# Mutating a nanobody against a Bradyrhizobium DUF6894 protein

The target is a DUF6894 domain-containing protein from an unclassified Bradyrhizobium, possibly a single domain of it.

Target sequence: MKRYSFDIRGREELALDEEGMMLPSIEAAQREAANSLADLARDMSRGAEMQHLSIEVRNAAGQVAEAHLGWIVRRLQ

Starting nanobody, numbered sequentially rather than by an antibody scheme: QVQLVESGGGSVQAGGSLRLSCAASGTTLSTYRVGWFRQAPGKEREGVAALRWSDGRTYYADSVKGRFTVSLDNAKNTVYLQMNSLKPEDTALYYCAATRLPFNQKIEEIVYAYWGQGTQVTVSA

This is the structural model for those sequences.
């Protein structure tokens, strides 16, 4: 078990994870980042203005992984 | 469909108190973090307070510590913001917001997925 922190980055914002989570491996942290990112994107009510979100995974030594999700909504009328 | 509705806003003189409510439909807030945000005219929206329902941990912006208290009522599926010792600087449109993310980003706007439409608080000098 090691501690991993999950910072959330939007277009002009960075939300630092001040607590972290204890996980058995970096592979587990990668899965958690991807799943959480998908949940955030699905649950968002802030509209089409957000085109890209990422989660930056850190351990005690520094950043070890990134997950990215992007979308585009085009108005055709 | 998750909907959040704020209520309890109004006008009050400096030094007064108000209690805001955030009621949810379409989900039970007990698995969420609920945050309060505010936006004054001409300013950016800022985080005010948050409550993690699972363990009752609370967070407050420095500008409101000691004056505002966030609390919950499980039976009513509602989160409250008690605002005491109000100042004219507290005048703003107040929003409640909710997130299911497991990470501890206390009152950072980007982490909140569901938002209410806001309730106005006006504090006269």

Every structure and effect described here is a computer prediction, and none has been measured in a laboratory.

## 1. Positions 103 and 109

The first mutant changes phenylalanine 103 to isoleucine and glutamate 109 to proline, both in the binder's CDR3 loop. The parent, meaning the best design so far, is the starting nanobody. It has no reliable placement on the target, so neither residue has known partners.

In this binder, the pair is predicted to reduce binding, and the parent stays. The mutant also lacks a dependable pose, so contacts cannot say whether the lost ring or the stiffer backbone matters.

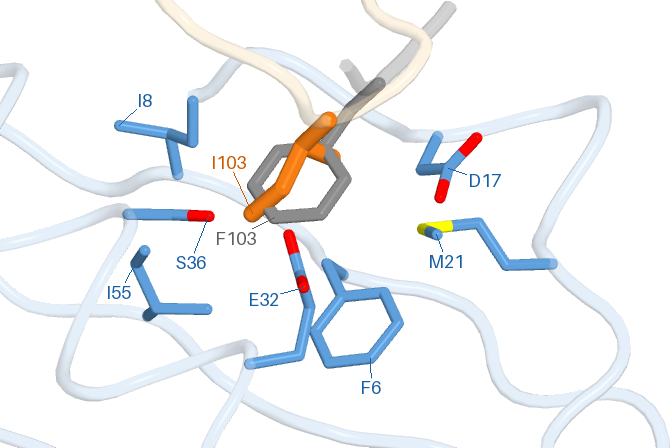
Phenylalanine 103 to isoleucine with target Phe6, Ile8, Met21 and Ile55, showing the old side chain in gray, the new one in orange and target residues in blue. In every panel, a dashed line is a polar contact in that particular model; the description keeps to bonds found in a majority of the models.

## 2. Positions 52 and 100

Arginine 52 to histidine in CDR2 accompanies arginine 100 to tyrosine in CDR3. Neither arginine has an assignable contact.

With these mutations, the modelled association seems to deteriorate, and both are dropped. The pose stays uncertain. Losing positive charge could be unhelpful against a target rich in acidic residues, but that is only an inference.

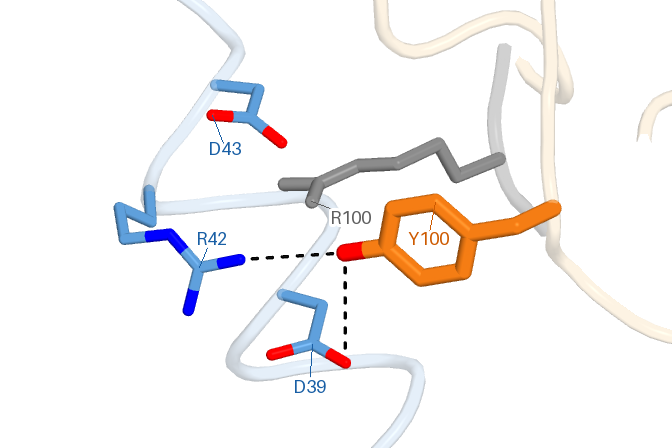
Arginine 100 to tyrosine, with target Asp39, Arg42 and Asp43.

## 3. Positions 103 and 113

This mutant changes phenylalanine 103 to threonine and alanine 113 to glycine, two CDR3 residues with no established partners.

By the calculation, the combination appears to compromise binding, so the parent is kept. No trustworthy interface emerges. Both mutants lacking the Phe103 ring fare worse, which suggests that it is useful, although each carries a second mutation.

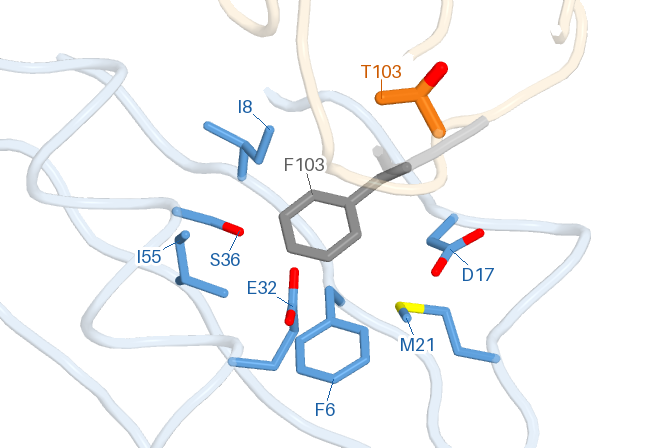
Phenylalanine 103 to threonine, with target Phe6, Met21, Glu32 and Ser36.

## 4. Positions 110 and 113

The binder's CDR3 is changed by isoleucine 110 to threonine and, again, alanine 113 to glycine. What the original side chains touch is unknown.

What follows for binding is a predicted impairment, and neither mutation is retained. Both remove nonpolar surface, and glycine also loosens the backbone, but the placement is too doubtful to establish a cause.

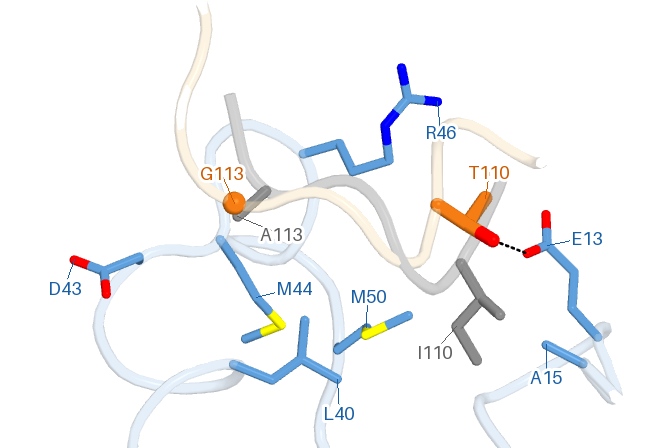
Isoleucine 110 to threonine and alanine 113 to glycine, with target Glu13, Ala15, Leu40, Asp43 and Met44.

## 5. Positions 55 and 106

Aspartate 55 to glycine in CDR2 is paired with lysine 106 to glutamate in CDR3. Neither original residue can be matched to a target partner.

Once these mutations are made, the binder is expected to hold the target more loosely, and the parent stands. One acid is removed while a base becomes an acid, making the binder more negative overall. No credible contacts link that shift to the result.

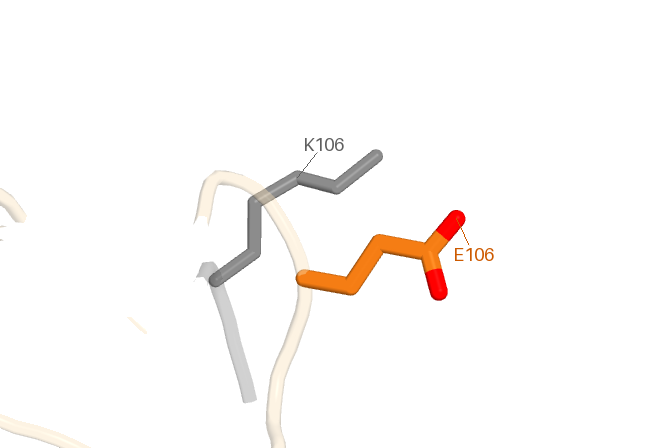
Lysine 106 to glutamate, with the old binder laid onto the new pose and no target residue near enough to draw.

## 6. Positions 101 and 110

Leucine 101 to phenylalanine and isoleucine 110 to histidine put rings in place of two aliphatic CDR3 side chains, whose contacts are undetermined.

In this binder, the two rings are predicted to weaken binding, and the mutant is set aside. Phenylalanine stays hydrophobic whereas histidine adds polarity, but the pose is unresolved and their effects cannot be separated.

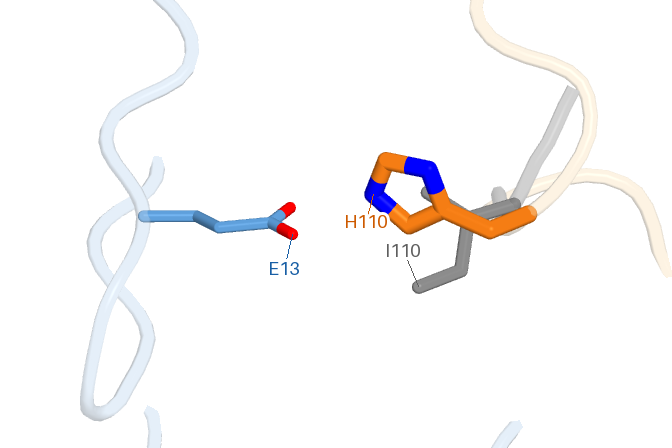
Isoleucine 110 to histidine, with target Glu13 and the old binder laid onto the new pose.

## 7. Positions 105 and 110

Here CDR3 receives glutamine 105 to serine and isoleucine 110 to proline. The parent offers no dependable contacts for either site.

With this pair, the computed association seems to worsen, so the parent continues. Serine shortens the reach of a hydrogen-bonding side chain and proline restricts the backbone. Either might cost something, though there is no settled interface to show it.

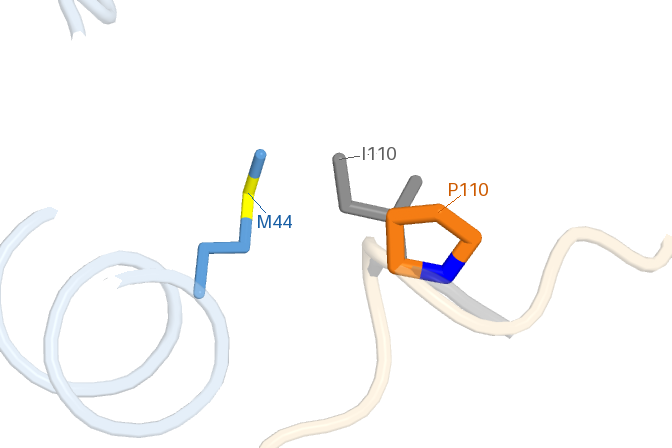
Isoleucine 110 to proline, with target Met44 and the old binder laid onto the new pose.

## 8. Positions 52 and 110

Arginine 52 to tyrosine in CDR2 comes with isoleucine 110 to arginine in CDR3. Neither old residue has a known role at the interface.

According to the prediction, the exchange appears to compromise binding, and it is discarded. The docking remains uncertain. Net charge is unchanged, so the location of the charge or the loss of isoleucine may matter instead.

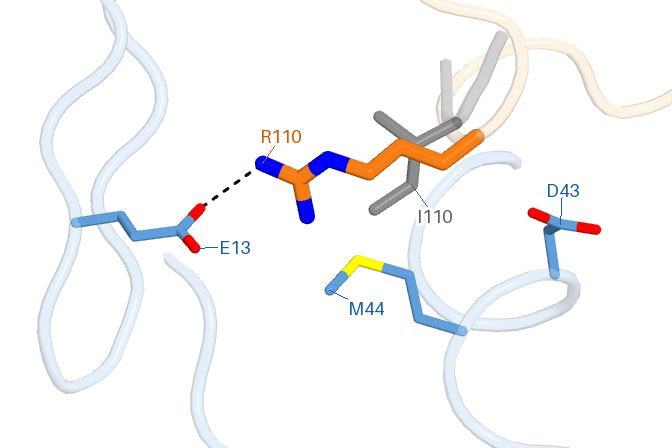
Isoleucine 110 to arginine, with target Glu13, Asp43 and Met44 and the old binder laid onto the new pose.

## 9. Positions 100 and 105

The binder is changed by arginine 100 to leucine and glutamine 105 to methionine, replacing polar CDR3 residues that have no identified partners.

The predicted consequence is impaired binding, and the parent is unchanged. No convincing pose appears. The new side chains offer hydrophobic surface but give up hydrogen-bond donors, which may be a poor trade here.

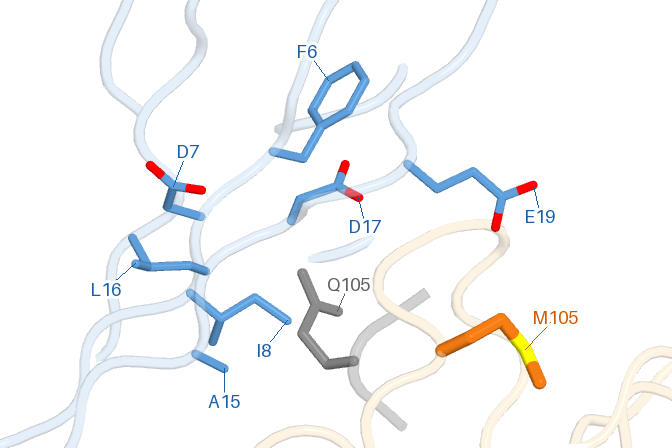
Glutamine 105 to methionine, with target Phe6, Ile8, Ala15, Leu16 and Asp17.

## 10. Positions 101 and 114

This mutant combines leucine 101 to proline with tyrosine 114 to leucine, near opposite ends of CDR3. Contacts are unknown for both.

Once both are introduced, the binder is predicted to bind more loosely, so the starting nanobody remains the parent. The new proline sits directly before the binder's Pro102 and could constrain the loop, but the uncertain pose leaves the result unexplained.

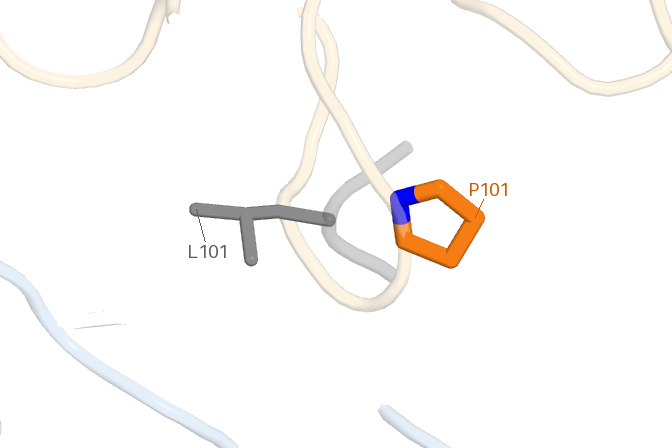
Leucine 101 to proline, with the old binder laid onto the new pose and no target residue near enough to draw.

## 11. Positions 52 and 104

Arginine 52 to asparagine in CDR2 is joined by asparagine 104 to glycine in CDR3. Neither original residue has contacts that can be trusted.

In this binder, the pair is predicted to boost binding, and the mutant becomes the parent. A credible pose now appears, in which the backbone of Gly104 forms a hydrogen bond with Asp17 in a target loop. Asn52 has no consistent contact.

Glycine has no side chain and adopts backbone angles that most residues avoid, so it may let CDR3 approach the target closely. An indirect contribution from position 52 cannot be excluded.

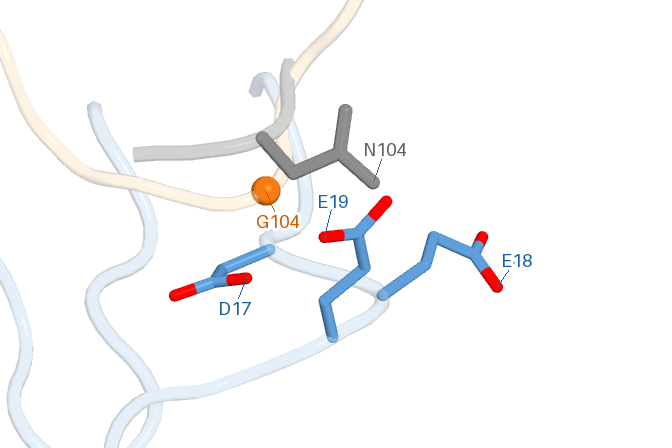
Asparagine 104 to glycine, with target Asp17, Glu18 and Glu19.

## 12. Positions 106 and 113

Lysine 106 to arginine and alanine 113 to glutamate both alter CDR3. In the new parent, Lys106 makes no lasting contact, while Ala113 grazes Leu40 and Asp43 on a target helix.

With these mutations, the modelled association seems to deteriorate sharply, and the parent is kept. The defined pose is lost. Glutamate would put a larger, negative side chain beside the target's hydrophobic Leu40 and acidic Asp43. That seems a likelier cause than the conservative mutation at 106, though neither is tested alone.

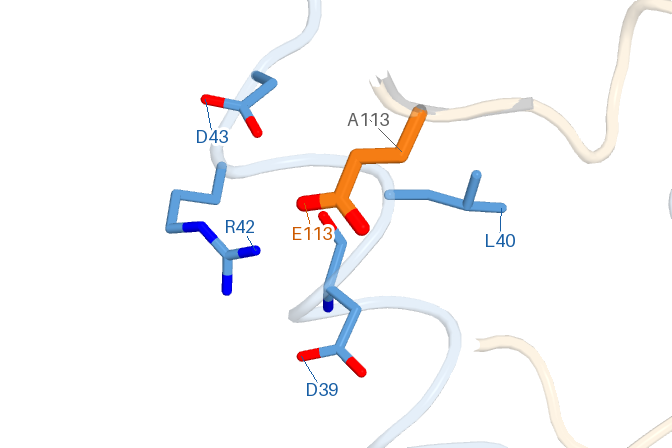
Alanine 113 to glutamate, with target Asp39, Leu40, Arg42 and Asp43 and the mutant laid onto the parent's pose.

## 13. Positions 104 and 110

The next CDR3 pair is glycine 104 to proline and isoleucine 110 to lysine. Gly104 bonds through its backbone to target Asp17, and Ile110 rests against target Ile8, Glu13 and Leu53.

By the calculation, the pair appears to compromise binding severely, and it is not carried forward. The mutant has no reliable placement. Proline lacks both glycine's flexibility and its amide hydrogen, so it could break the bond to Asp17. Lysine might pair with the target's Glu13, but it also brings charge to the nonpolar Ile8 and Leu53. Either mutation could explain the loss.

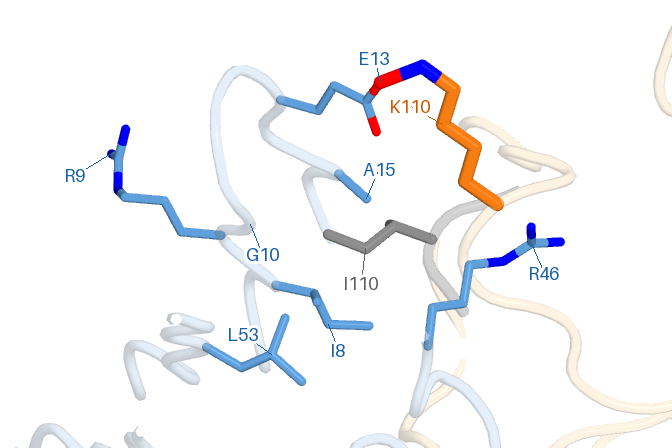
Isoleucine 110 to lysine, with target Ile8, Arg9, Glu13 and Leu53.

## 14. Positions 59 and 110

The binder is changed by tyrosine 59 to lysine in CDR2 and isoleucine 110 to valine in CDR3. Tyr59 only brushes target Glu19, while Ile110 lies on target Ile8, Glu13 and Leu53.

What follows is a predicted impairment, and the parent stays. The pose again becomes uncertain, despite the chance for lysine to pair with Glu19. Valine is one carbon smaller than isoleucine and may fill the site less well. Every replacement of Ile110 so far is consistent with a close hydrophobic fit, though each comes with another mutation.

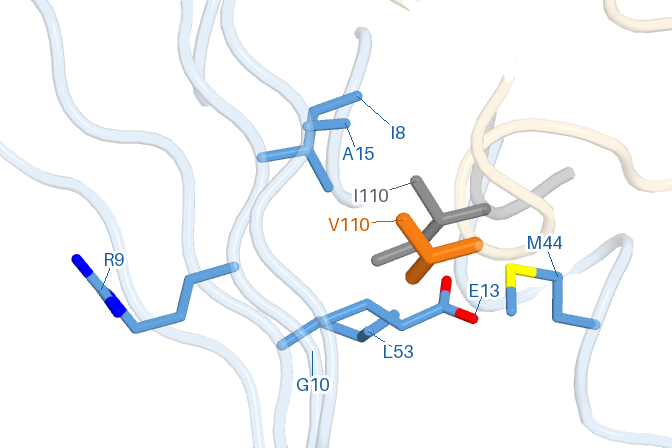
Isoleucine 110 to valine, with target Ile8, Glu13, Ala15 and Leu53.

## 15. Positions 55 and 101

This mutant carries aspartate 55 to glycine in CDR2 and leucine 101 to phenylalanine in CDR3. The binder's Asp55 has no persistent contact, and Leu101 leans on Ser36 and Leu40 of the target helix.

Once the pair is adopted, the binder is predicted to bind much more tightly, and this mutant becomes the parent. Phe101 keeps the helix contacts and also reaches Ile8 and Ile55 on the target's strands, while Gly55 stays uninvolved. The binder's Pro102 gains contact with target Ser36, whereas its Phe103 leaves target Ile55 and its Val111 leaves target Ile8.

The larger ring probably fills hydrophobic space between helix and strands, although removing an acid at 55 may also help. Both mutations appear in mutants 5 and 6, which fare worse with different companions and a different parent, so their value may depend on context.

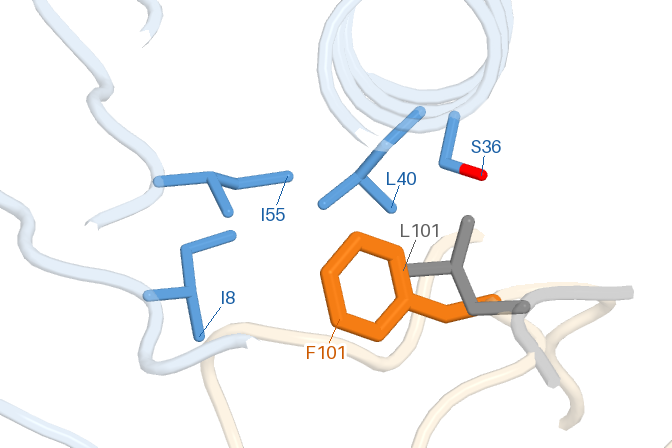
Leucine 101 to phenylalanine, with target Ile8, Ser36, Leu40 and Ile55.

## 16. Positions 109 and 114

Glutamate 109 to leucine and tyrosine 114 to asparagine are made in CDR3. Glu109 has no regular partner, while Tyr114 lies against target Asp43 and forms a hydrogen bond with it.

In this binder, the pair is predicted to improve binding, and both mutations are kept. Neither Leu109 nor Asn114 touches the target consistently, so their contacts do not explain the gain. Removing a negative charge may ease repulsion from the acidic target, and the tyrosine's hydrogen bond appears dispensable in this setting.

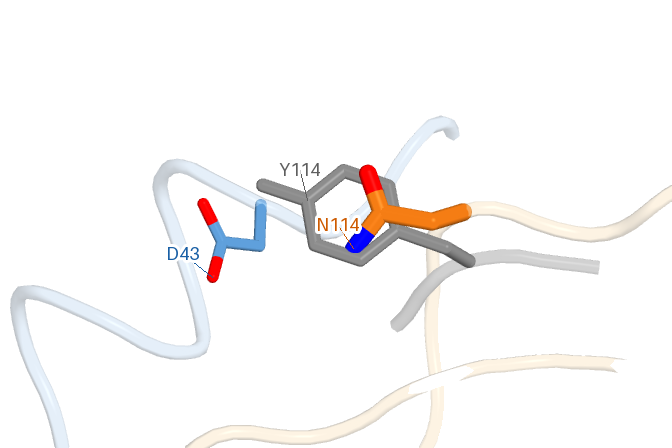
Tyrosine 114 to asparagine, with target Asp43.

## The final design

Mutant 16 is the best design overall, with a confidently modelled interface and a predicted binding far better than the start. It carries Asn52, Gly55, Phe101, Gly104, Leu109 and Asn114.

Final sequence: QVQLVESGGGSVQAGGSLRLSCAASGTTLSTYRVGWFRQAPGKEREGVAALNWSGGRTYYADSVKGRFTVSLDNAKNTVYLQMNSLKPEDTALYYCAATRFPFGQKIELIVYANWGQGTQVTVSA

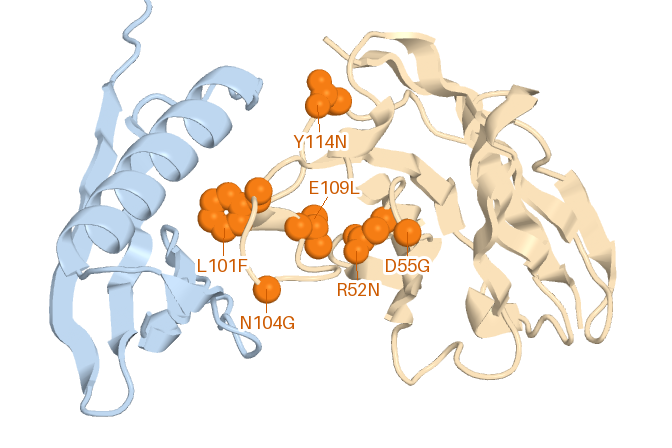
The whole final complex, with the target pale blue, the binder pale orange and side chains that differ from the start as orange spheres.

## What this target wants from a binder

The predictions favor a CDR3 that lays hydrophobic side chains across the target's helix and strands. Aromatic rings suit binder positions 101 and 103: Phe101 meets target Ile8, Ser36, Leu40 and Ile55, and Phe103 meets target Phe6, Met21, Glu32 and Ser36. Between them, Pro102 also rests on Ser36. Aliphatic residues suit 110 and 111, with Ile110 against target Ile8, Arg9, Glu13 and Leu53, and Val111 back on Ile8.

Polar contacts complete the modelled interface. The binder's Arg100 forms a salt bridge with target Asp43, and the small Ala113 fits beside target Asp43 and Met44. Gly104 offers its backbone to target Asp17. Gln105 hydrogen-bonds to the backbone of target Phe6 and Ala15 and packs along Ile8 and the Ala15 to Asp17 stretch, while the binder's Glu108 also touches Ala15.

The predictions disfavor mutants that lose Arg100, Phe103 or Gln105, or that put a smaller, polar or charged residue at 110. The steepest predicted losses come with glutamate at 113, and with proline at 104 alongside lysine at 110. Because all the mutations are made in pairs, each preference for a single position remains an inference.